User: The target is a DUF2087 domain-containing protein from a Bacillota bacterium: MMDLLRQELKDYMDSEDRLLVWPCGRRYRDLALEYIASKFETGRSYTLQEVNAIINRFHSFDQAAMLRSELFENGLLDCTSDGSEYWKVGP

The starting design is an 87-residue minibinder: SLRKLGVDYKKIQDALLEANLSPEEKLKFVKEGKKTLKAMRKLVKILKKNAKDKKGKKFYKSREKVIKAKEDFLKDVEKKAKKELAQ

Here is the predicted structure of the unmutated complex.
Amino acid sequence: MMDLLRQELKDYMDSEDRLLVWPCGRRYRDLALEYIASKFETGRSYTLQEVNAIINRFHSFDQAAMLRSELFENGLLDCTSDGSEYWKVGP
Amino acid sequence: SLRKLGVDYKKIQDALLEANLSPEEKLKFVKEGKKTLKAMRKLVKILKKNAKDKKGKKFYKSREKVIKAKEDFLKDVEKKAKKELAQ
Repeated sequence: MMDLLRQELKDYMDSEDRLLVWPCGRRYRDLALEYIASKFETGRSYTLQEVNAIINRFHSFDQAAMLRSELFENGLLDCTSDGSEYWKVGP
Repeated sequence: SLRKLGVDYKKIQDALLEANLSPEEKLKFVKEGKKTLKAMRKLVKILKKNAKDKKGKKFYKSREKVIKAKEDFLKDVEKKAKKELAQ
């Protein structure tokens, strides 16, 4: 799974496994979000600061808030109503 | 429609991700994005209130979380643009 994602995204990645750019096409945007989501552990609770730290480790264009909004929109991330806890959706 | 508002917002987000915008241009797009998200939030509240079952209410609660995350993005852009103007 991860090797296939990395192969599909290779033109958008640096040598440190960071996304270099927010892709132009919907297909590659979906793959990029799945890639970032794959860096979260299932069943673990995160603070907002921890979520941002993970997102920032795996992209290099300073858009953690935008990427977080896309993760929510695509059903990959969820949180409590007060924003105190975040978690990865799904397996 | 909620779909049209979503498309309108995504155009604004794409414009804000462009590297060559001045801070003044960024603030202009942030203002328009806030208007779009406000309209989306109003519509989602109505749709959530009128939802027939728990599945529908859960769906619109999810949409409210998405809107909140988009508002956070616009706040971040706004903060950075205002900082640039103050320098």

Where do they meet?

Advisor: The site centers on the target's helical residues A65, M66, R68, S69, E70, F72 and E73. Around them lie helical R29, strand residues D78, C79 and Y86, and loop residues including Q63 and S81. The binder faces this surface with helices 1 and 3.

Every structure and outcome here is a prediction, and none rests on a binding measurement. Each design makes replacements in the template, meaning the best binder so far, and is compared with it.

User: If we swap in K70E+F73I, does the binder hold onto the target any differently?

Advisor: Yes, it is predicted to lose much of its hold. In the template's helix 3, K70 forms a salt bridge with target E73, and F73 rests against target A65 and M66. The variant has no reliable pose. Charge reversal or loss of the aromatic ring could each be responsible.

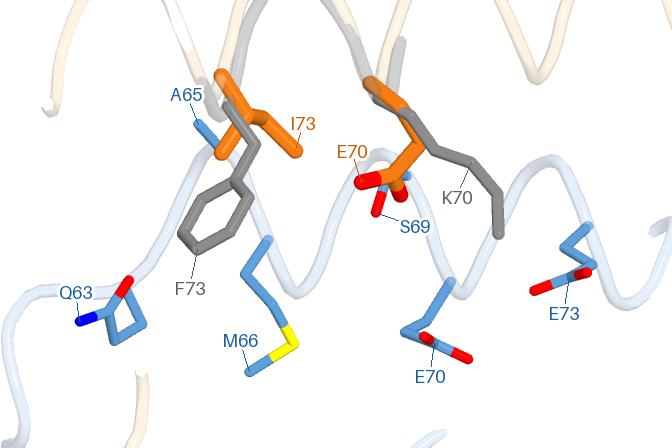
K70E+F73I overlaid on the template's pose near target A65, M66 and E73, with old side chains gray, new ones orange and target residues blue. Throughout, dashed lines are the polar contacts of just the one model drawn; some don't hold up in repeat predictions, and the text doesn't count them.

User: Does R63M+V66A+K80R make this a better binder?

Advisor: No, a far worse one in the prediction. In the template's helix 3, R63 hydrogen-bonds to the backbone of target E73, V66 lies against target F72 and E73, and K80 pairs with target D62. Methionine's side chain cannot donate that bond and alanine covers less surface, but with no dependable pose, the blame stays unassigned.

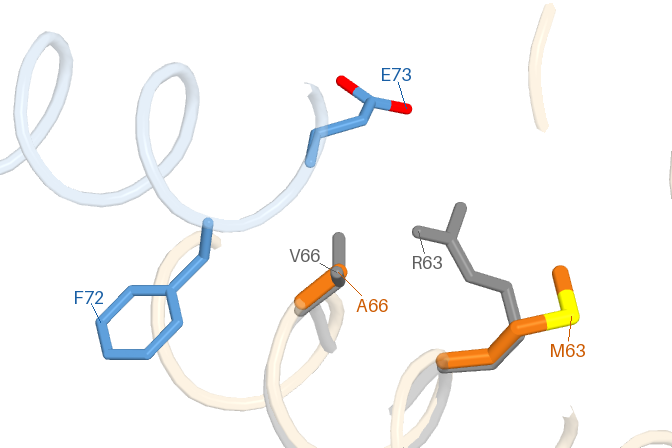
V66A and R63M overlaid on the template's pose beside target F72 and E73.

User: Before K70E alone goes on the order sheet, does it hurt binding?

Advisor: Yes, predicted binding suffers badly, and no convincing pose remains. Binder K70's salt bridge with target E73 gives way to an acid facing an acid, so repulsion is the likely cause. This replacement is enough to account for the first design's result, leaving F73I's own effect unknown.

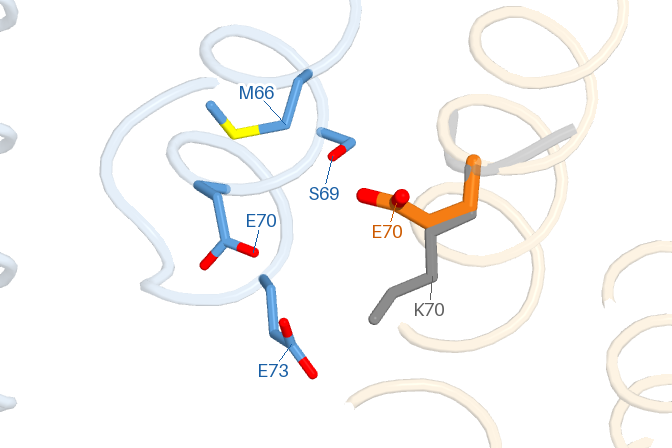
K70E overlaid on the template's pose near target S69, E70 and E73.

User: Does A69Y strengthen the binder's hold?

Advisor: No, computed binding gets much weaker. Binder A69, in helix 3, sits against target S69 and F72, while the tyrosine variant cannot be placed with confidence. A large, rigid ring with a polar tip probably does not fit there.

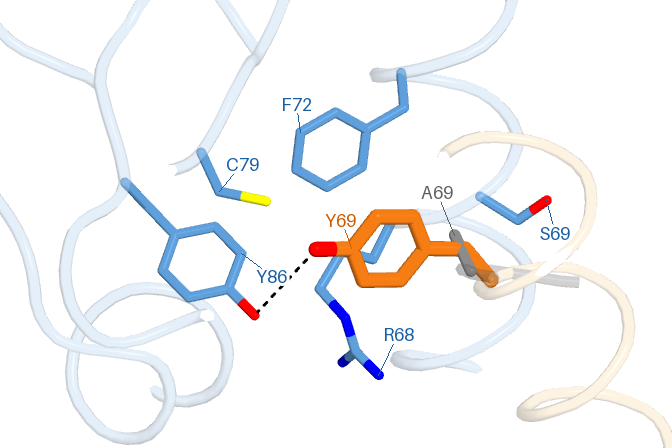
A69Y with target R68, S69, F72, C79 and Y86.

User: Could V66I cost the binder some of its grip?

Advisor: Yes, the modelled grip loosens. Isoleucine touches target F72 and E73 just as valine does, so the contacts do not explain the drop. Adding hydrophobic bulk is no guarantee of a better fit.

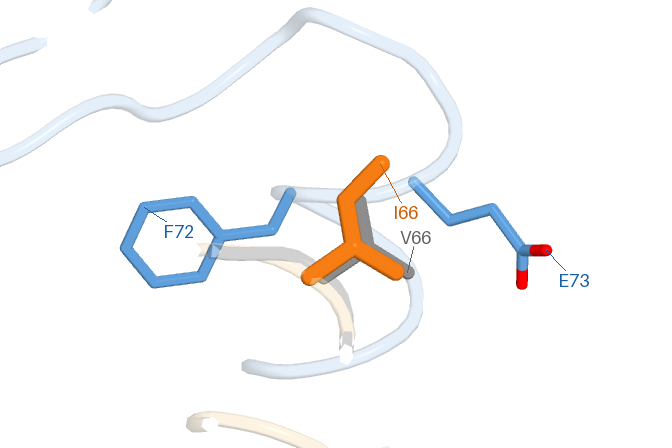
V66I beside target F72 and E73.

User: With D14H+V66I+D76N, does the binder hold on any differently?

Advisor: Yes, it is expected to hold far less well, and its pose becomes uncertain. Binder D14, in helix 1, loses the charge that pairs with target R29, while D76, in helix 3, only grazes target A65 to begin with. V66I is already unfavorable alone; the broken salt bridge may add to the damage.

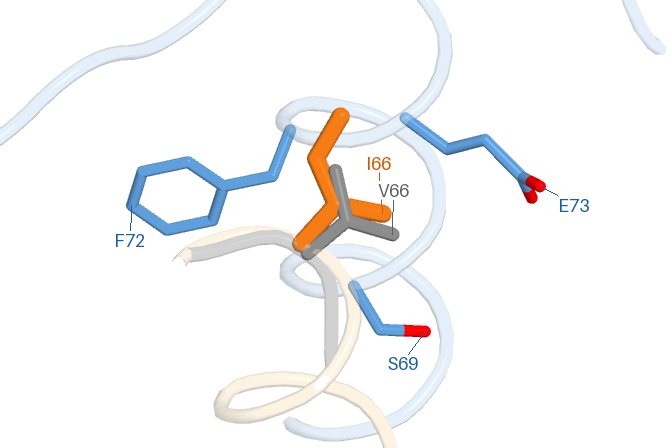
V66I overlaid on the template's pose near target S69, F72 and E73.

User: Does Q13F+F73T make for a better binder?

Advisor: No, a much worse one by prediction, without a trustworthy pose. Binder Q13, in helix 1, leans on target M66 and hydrogen-bonds to target E70, a bond phenylalanine cannot supply. Threonine at binder 73 offers target A65 and M66 far less nonpolar surface. Either loss could matter.

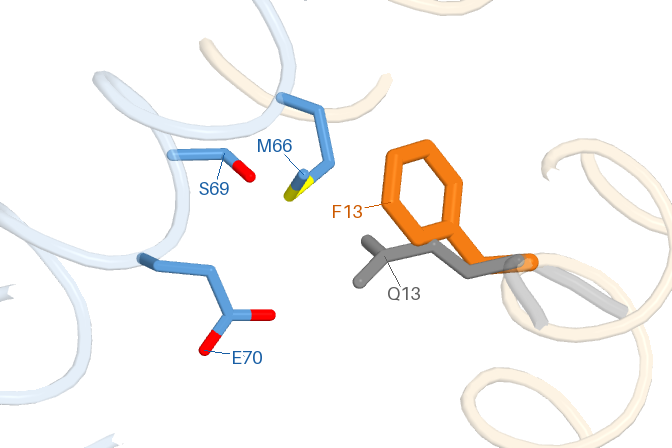
Q13F overlaid on the template's pose near target M66, S69 and E70.

User: Would ordering D72E mean giving up some binding?

Advisor: No, it is essentially neutral in the prediction. Both acids at this helix 3 position form a salt bridge with target R68, whose flexible side chain presumably accommodates the extra length. The template stays the same.

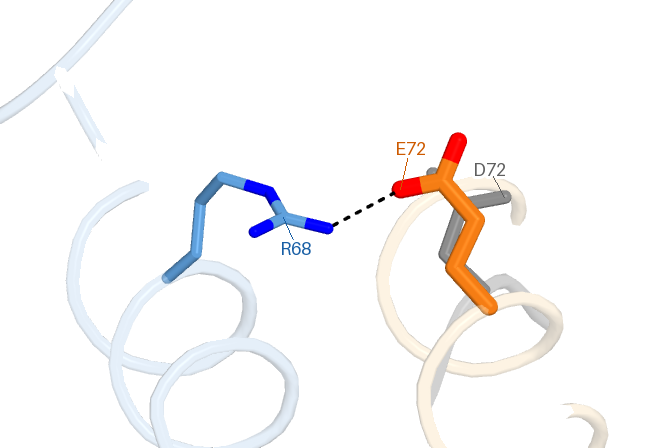
D72E with target R68.

User: Does D14W+R63H+F73I strengthen the hold?

Advisor: No, predicted binding gets far weaker, with no settled pose. Three template contacts are disturbed together: D14's salt bridge to target R29, R63's bond to the backbone of target E73, and F73's packing against target A65 and M66. Their separate costs cannot be told apart.

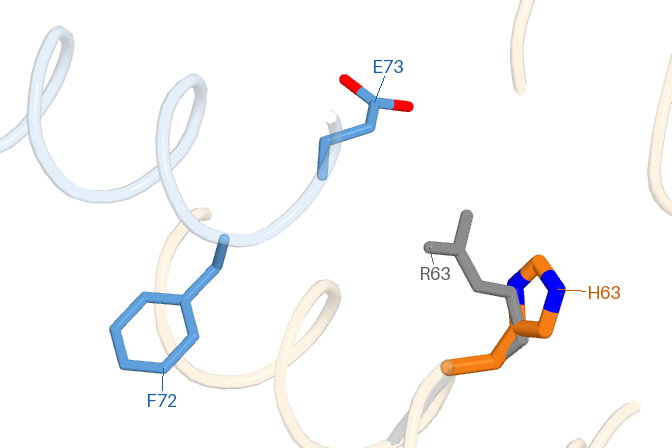
R63H overlaid on the template's pose beside target F72 and E73.

User: Could L27E+K80E cost some grip?

Advisor: Yes, the computed grip loosens sharply. Binder K80's salt bridge with target D62 disappears, and the new glutamate may be repelled. Binder position 27, in helix 2, has no lasting target contact either way, but a charge in place of leucine might unsettle the binder's own fold.

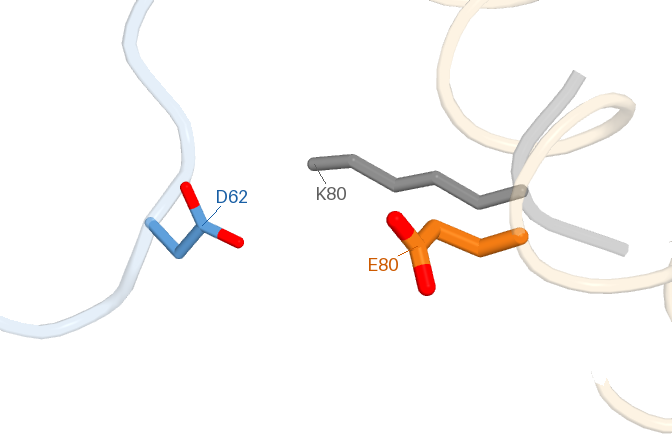
K80E with target D62.

User: If we swap in K70R, does the hold change?

Advisor: Yes, the binder is predicted to hold on better. Arginine keeps lysine's salt bridge with target E73. Its broad guanidinium group may meet the carboxylate more favorably, though the contacts themselves show no difference. K70R enters the template.

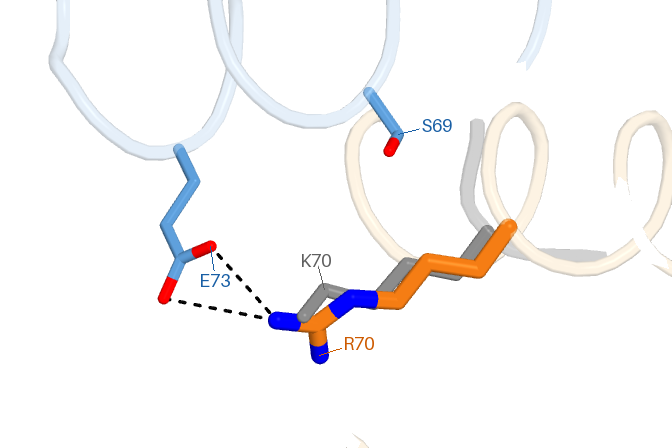
K70R with target S69 and E73.

User: Does S62N+K80A improve the binder?

Advisor: Yes, the prediction says it does. Binder S62, in helix 3, has no consistent target contact, whereas asparagine hydrogen-bonds to the backbone of target F72. Binder R63 also gains a salt bridge with target E73. These gains plausibly outweigh A80 giving up the bridge to target D62, though neither replacement is tried alone. Both are carried forward.

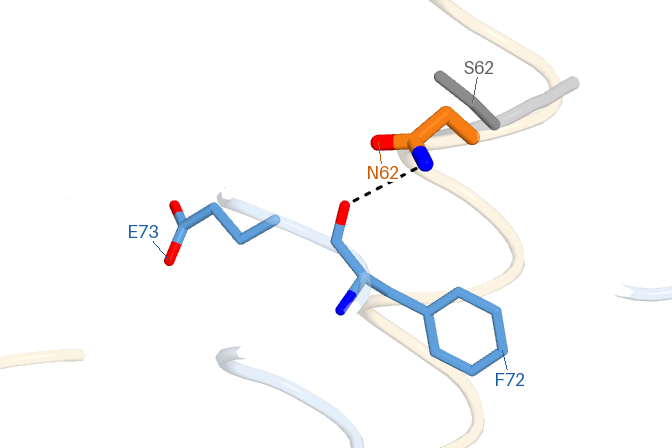
S62N beside target F72 and E73.

User: Before F59E+V66Q goes on order, does it hurt binding?

Advisor: Yes, modelled binding suffers heavily, and the pose is no longer reliable. Binder V66 covers target F72 and E73 in the template, and glutamine is longer and more polar. Binder F59, also in helix 3, makes no stable target contact, but charging it could disrupt packing within the binder. The pair leaves the cause open.

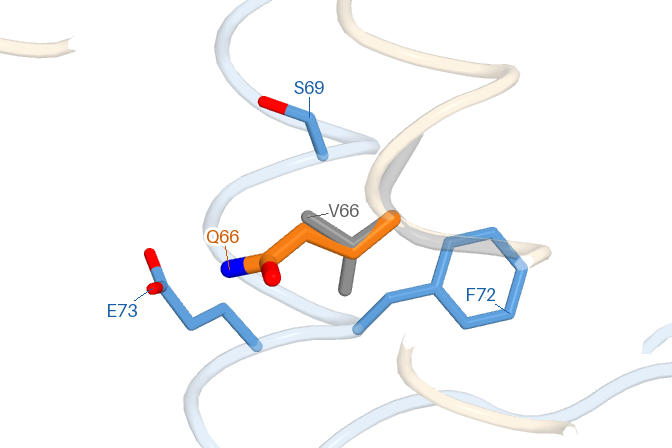
V66Q overlaid on the template's pose near target S69, F72 and E73.

User: Does A69T+D72V strengthen binding?

Advisor: No, it is expected to get much weaker, with no clear pose. In the template, A69 touches target S69 and D72 pairs with target R68. Valine cannot make that salt bridge, and both new residues branch at the beta carbon, which helices tend to disfavor. Either effect may contribute.

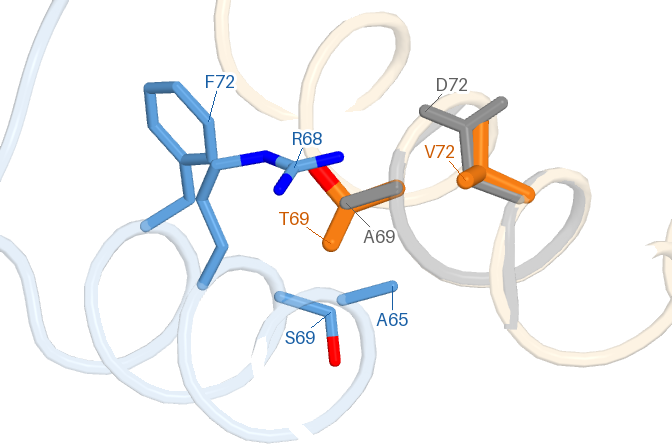
A69T+D72V overlaid on the template's pose near target A65, R68, S69 and F72.

User: Could V66Q+A69L+K75N cost the binder some grip?

Advisor: No, the predicted grip tightens. Where binder A69 touches only target S69, leucine also reaches target F72 and Y86, perhaps filling the space with a more adaptable shape than tyrosine's. Binder Q66 keeps valine's contacts with target F72 and E73, and position 75, in helix 3, stays out of regular contact.

Elsewhere, binder N62 trades its backbone hydrogen bond for packing against target F72, and binder K65 picks up target S81. Binder R63 loses its salt bridge to target E73, and binder F73 its contact with target Q63. Leucine is a plausible source of the gain, but it is not isolated. Glutamine's acceptance here points to F59E, or the different surroundings, behind the F59E+V66Q result. All three replacements join the template.

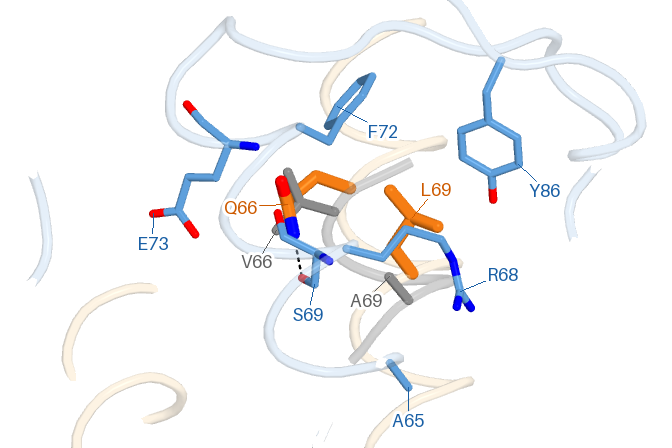
A69L and V66Q with target S69, F72, E73 and Y86.

User: If we swap back with R70K, does the binder hold any differently?

Advisor: Not really; the computed hold is about the same. Lysine keeps the salt bridge with target E73, although binder L69 no longer reaches target Y86. Arginine's earlier advantage seems to depend on its surroundings. The template keeps R70.

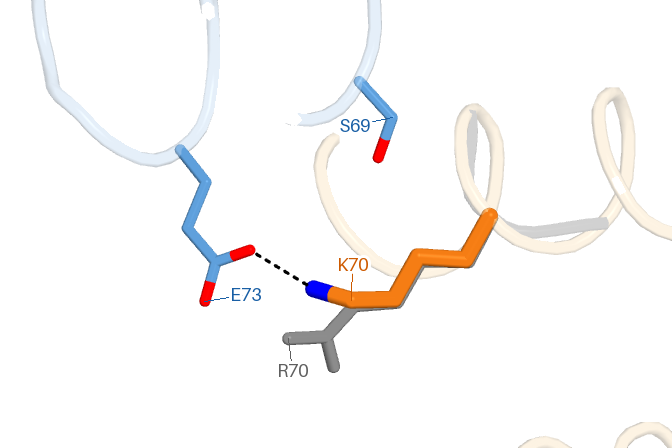
R70K with target S69 and E73.

User: Does D76E make it a better binder?

Advisor: No, it is predicted to be much the same. Either acid only brushes target A65, so the added length seems to find little to engage. The template keeps D76.

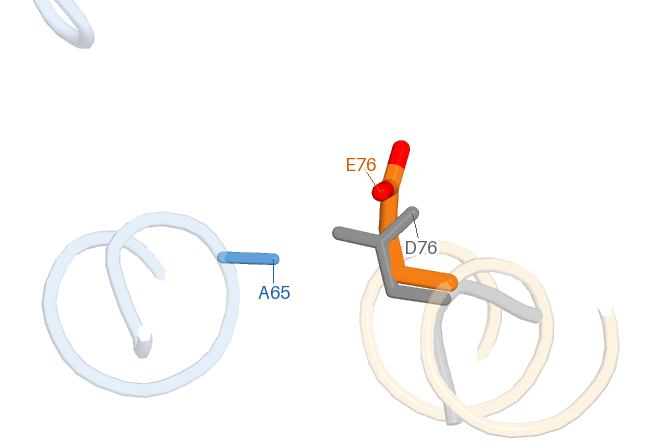
D76E near target A65.

User: And would ordering K68S hurt binding?

Advisor: No, it is essentially neutral as modelled. Neither lysine nor serine at this helix 3 position makes a sustained target contact, which probably explains the indifference. The template keeps K68.

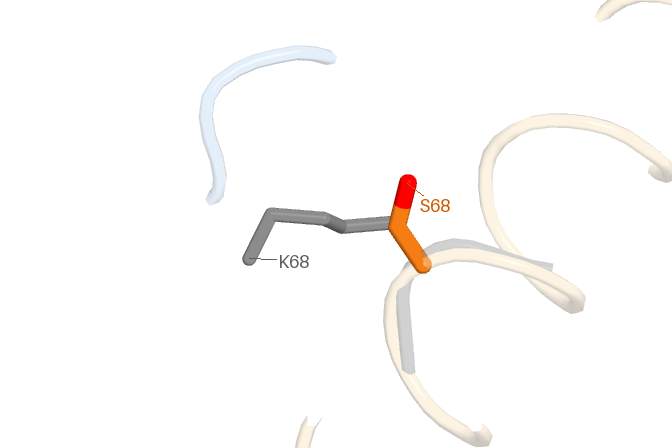
K68S, with no target residue close enough to be drawn.

User: Which design comes out best overall?

Advisor: The one carrying S62N+V66Q+A69L+K70R+K75N+K80A. It is predicted to bind far better than the start, with a confidently modelled interface: SLRKLGVDYKKIQDALLEANLSPEEKLKFVKEGKKTLKAMRKLVKILKKNAKDKKGKKFYKNREKQIKLREDFLNDVEKAAKKELAQ

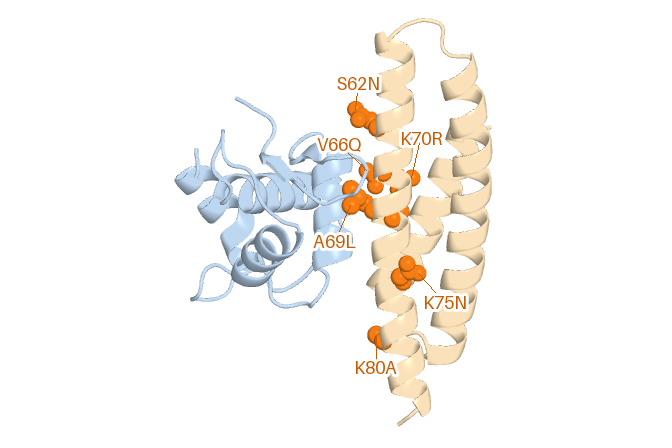
The whole final complex, with the target pale blue, the binder pale orange and side chains that differ from the start as orange spheres.

User: So what does this target want from a binder?

Advisor: The predictions favor nonpolar packing ringed by complementary charges. On binder helix 3, N62, K65, Q66 and L69 gather around target F72, with leucine also reaching target S69 and Y86. Binder F73 covers target A65 and M66. Every design replacing that ring fares far worse, though always with other replacements present.

The clearest charge preference is for arginine or lysine at binder 70, opposite target E73. Either acid serves at binder 72, opposite target R68. The best design also keeps binder K65 paired with target D78 and bonded to the backbone of target C79. On helix 1, it keeps K10 against target E70 and E73, Q13 against target M66 and E70, D14 against target R29, and L17 against target Q63 and M66, though none is tested singly. Binder 68 and 76 tolerate the single replacements tried, and the salt bridge from 80 appears dispensable.

The predictions argue against glutamate at binder 70, tyrosine at 69 and isoleucine at 66. More tentatively, they discourage removing the acids at 14 and 72, or putting charges in place of the binder's hydrophobic L27 and F59.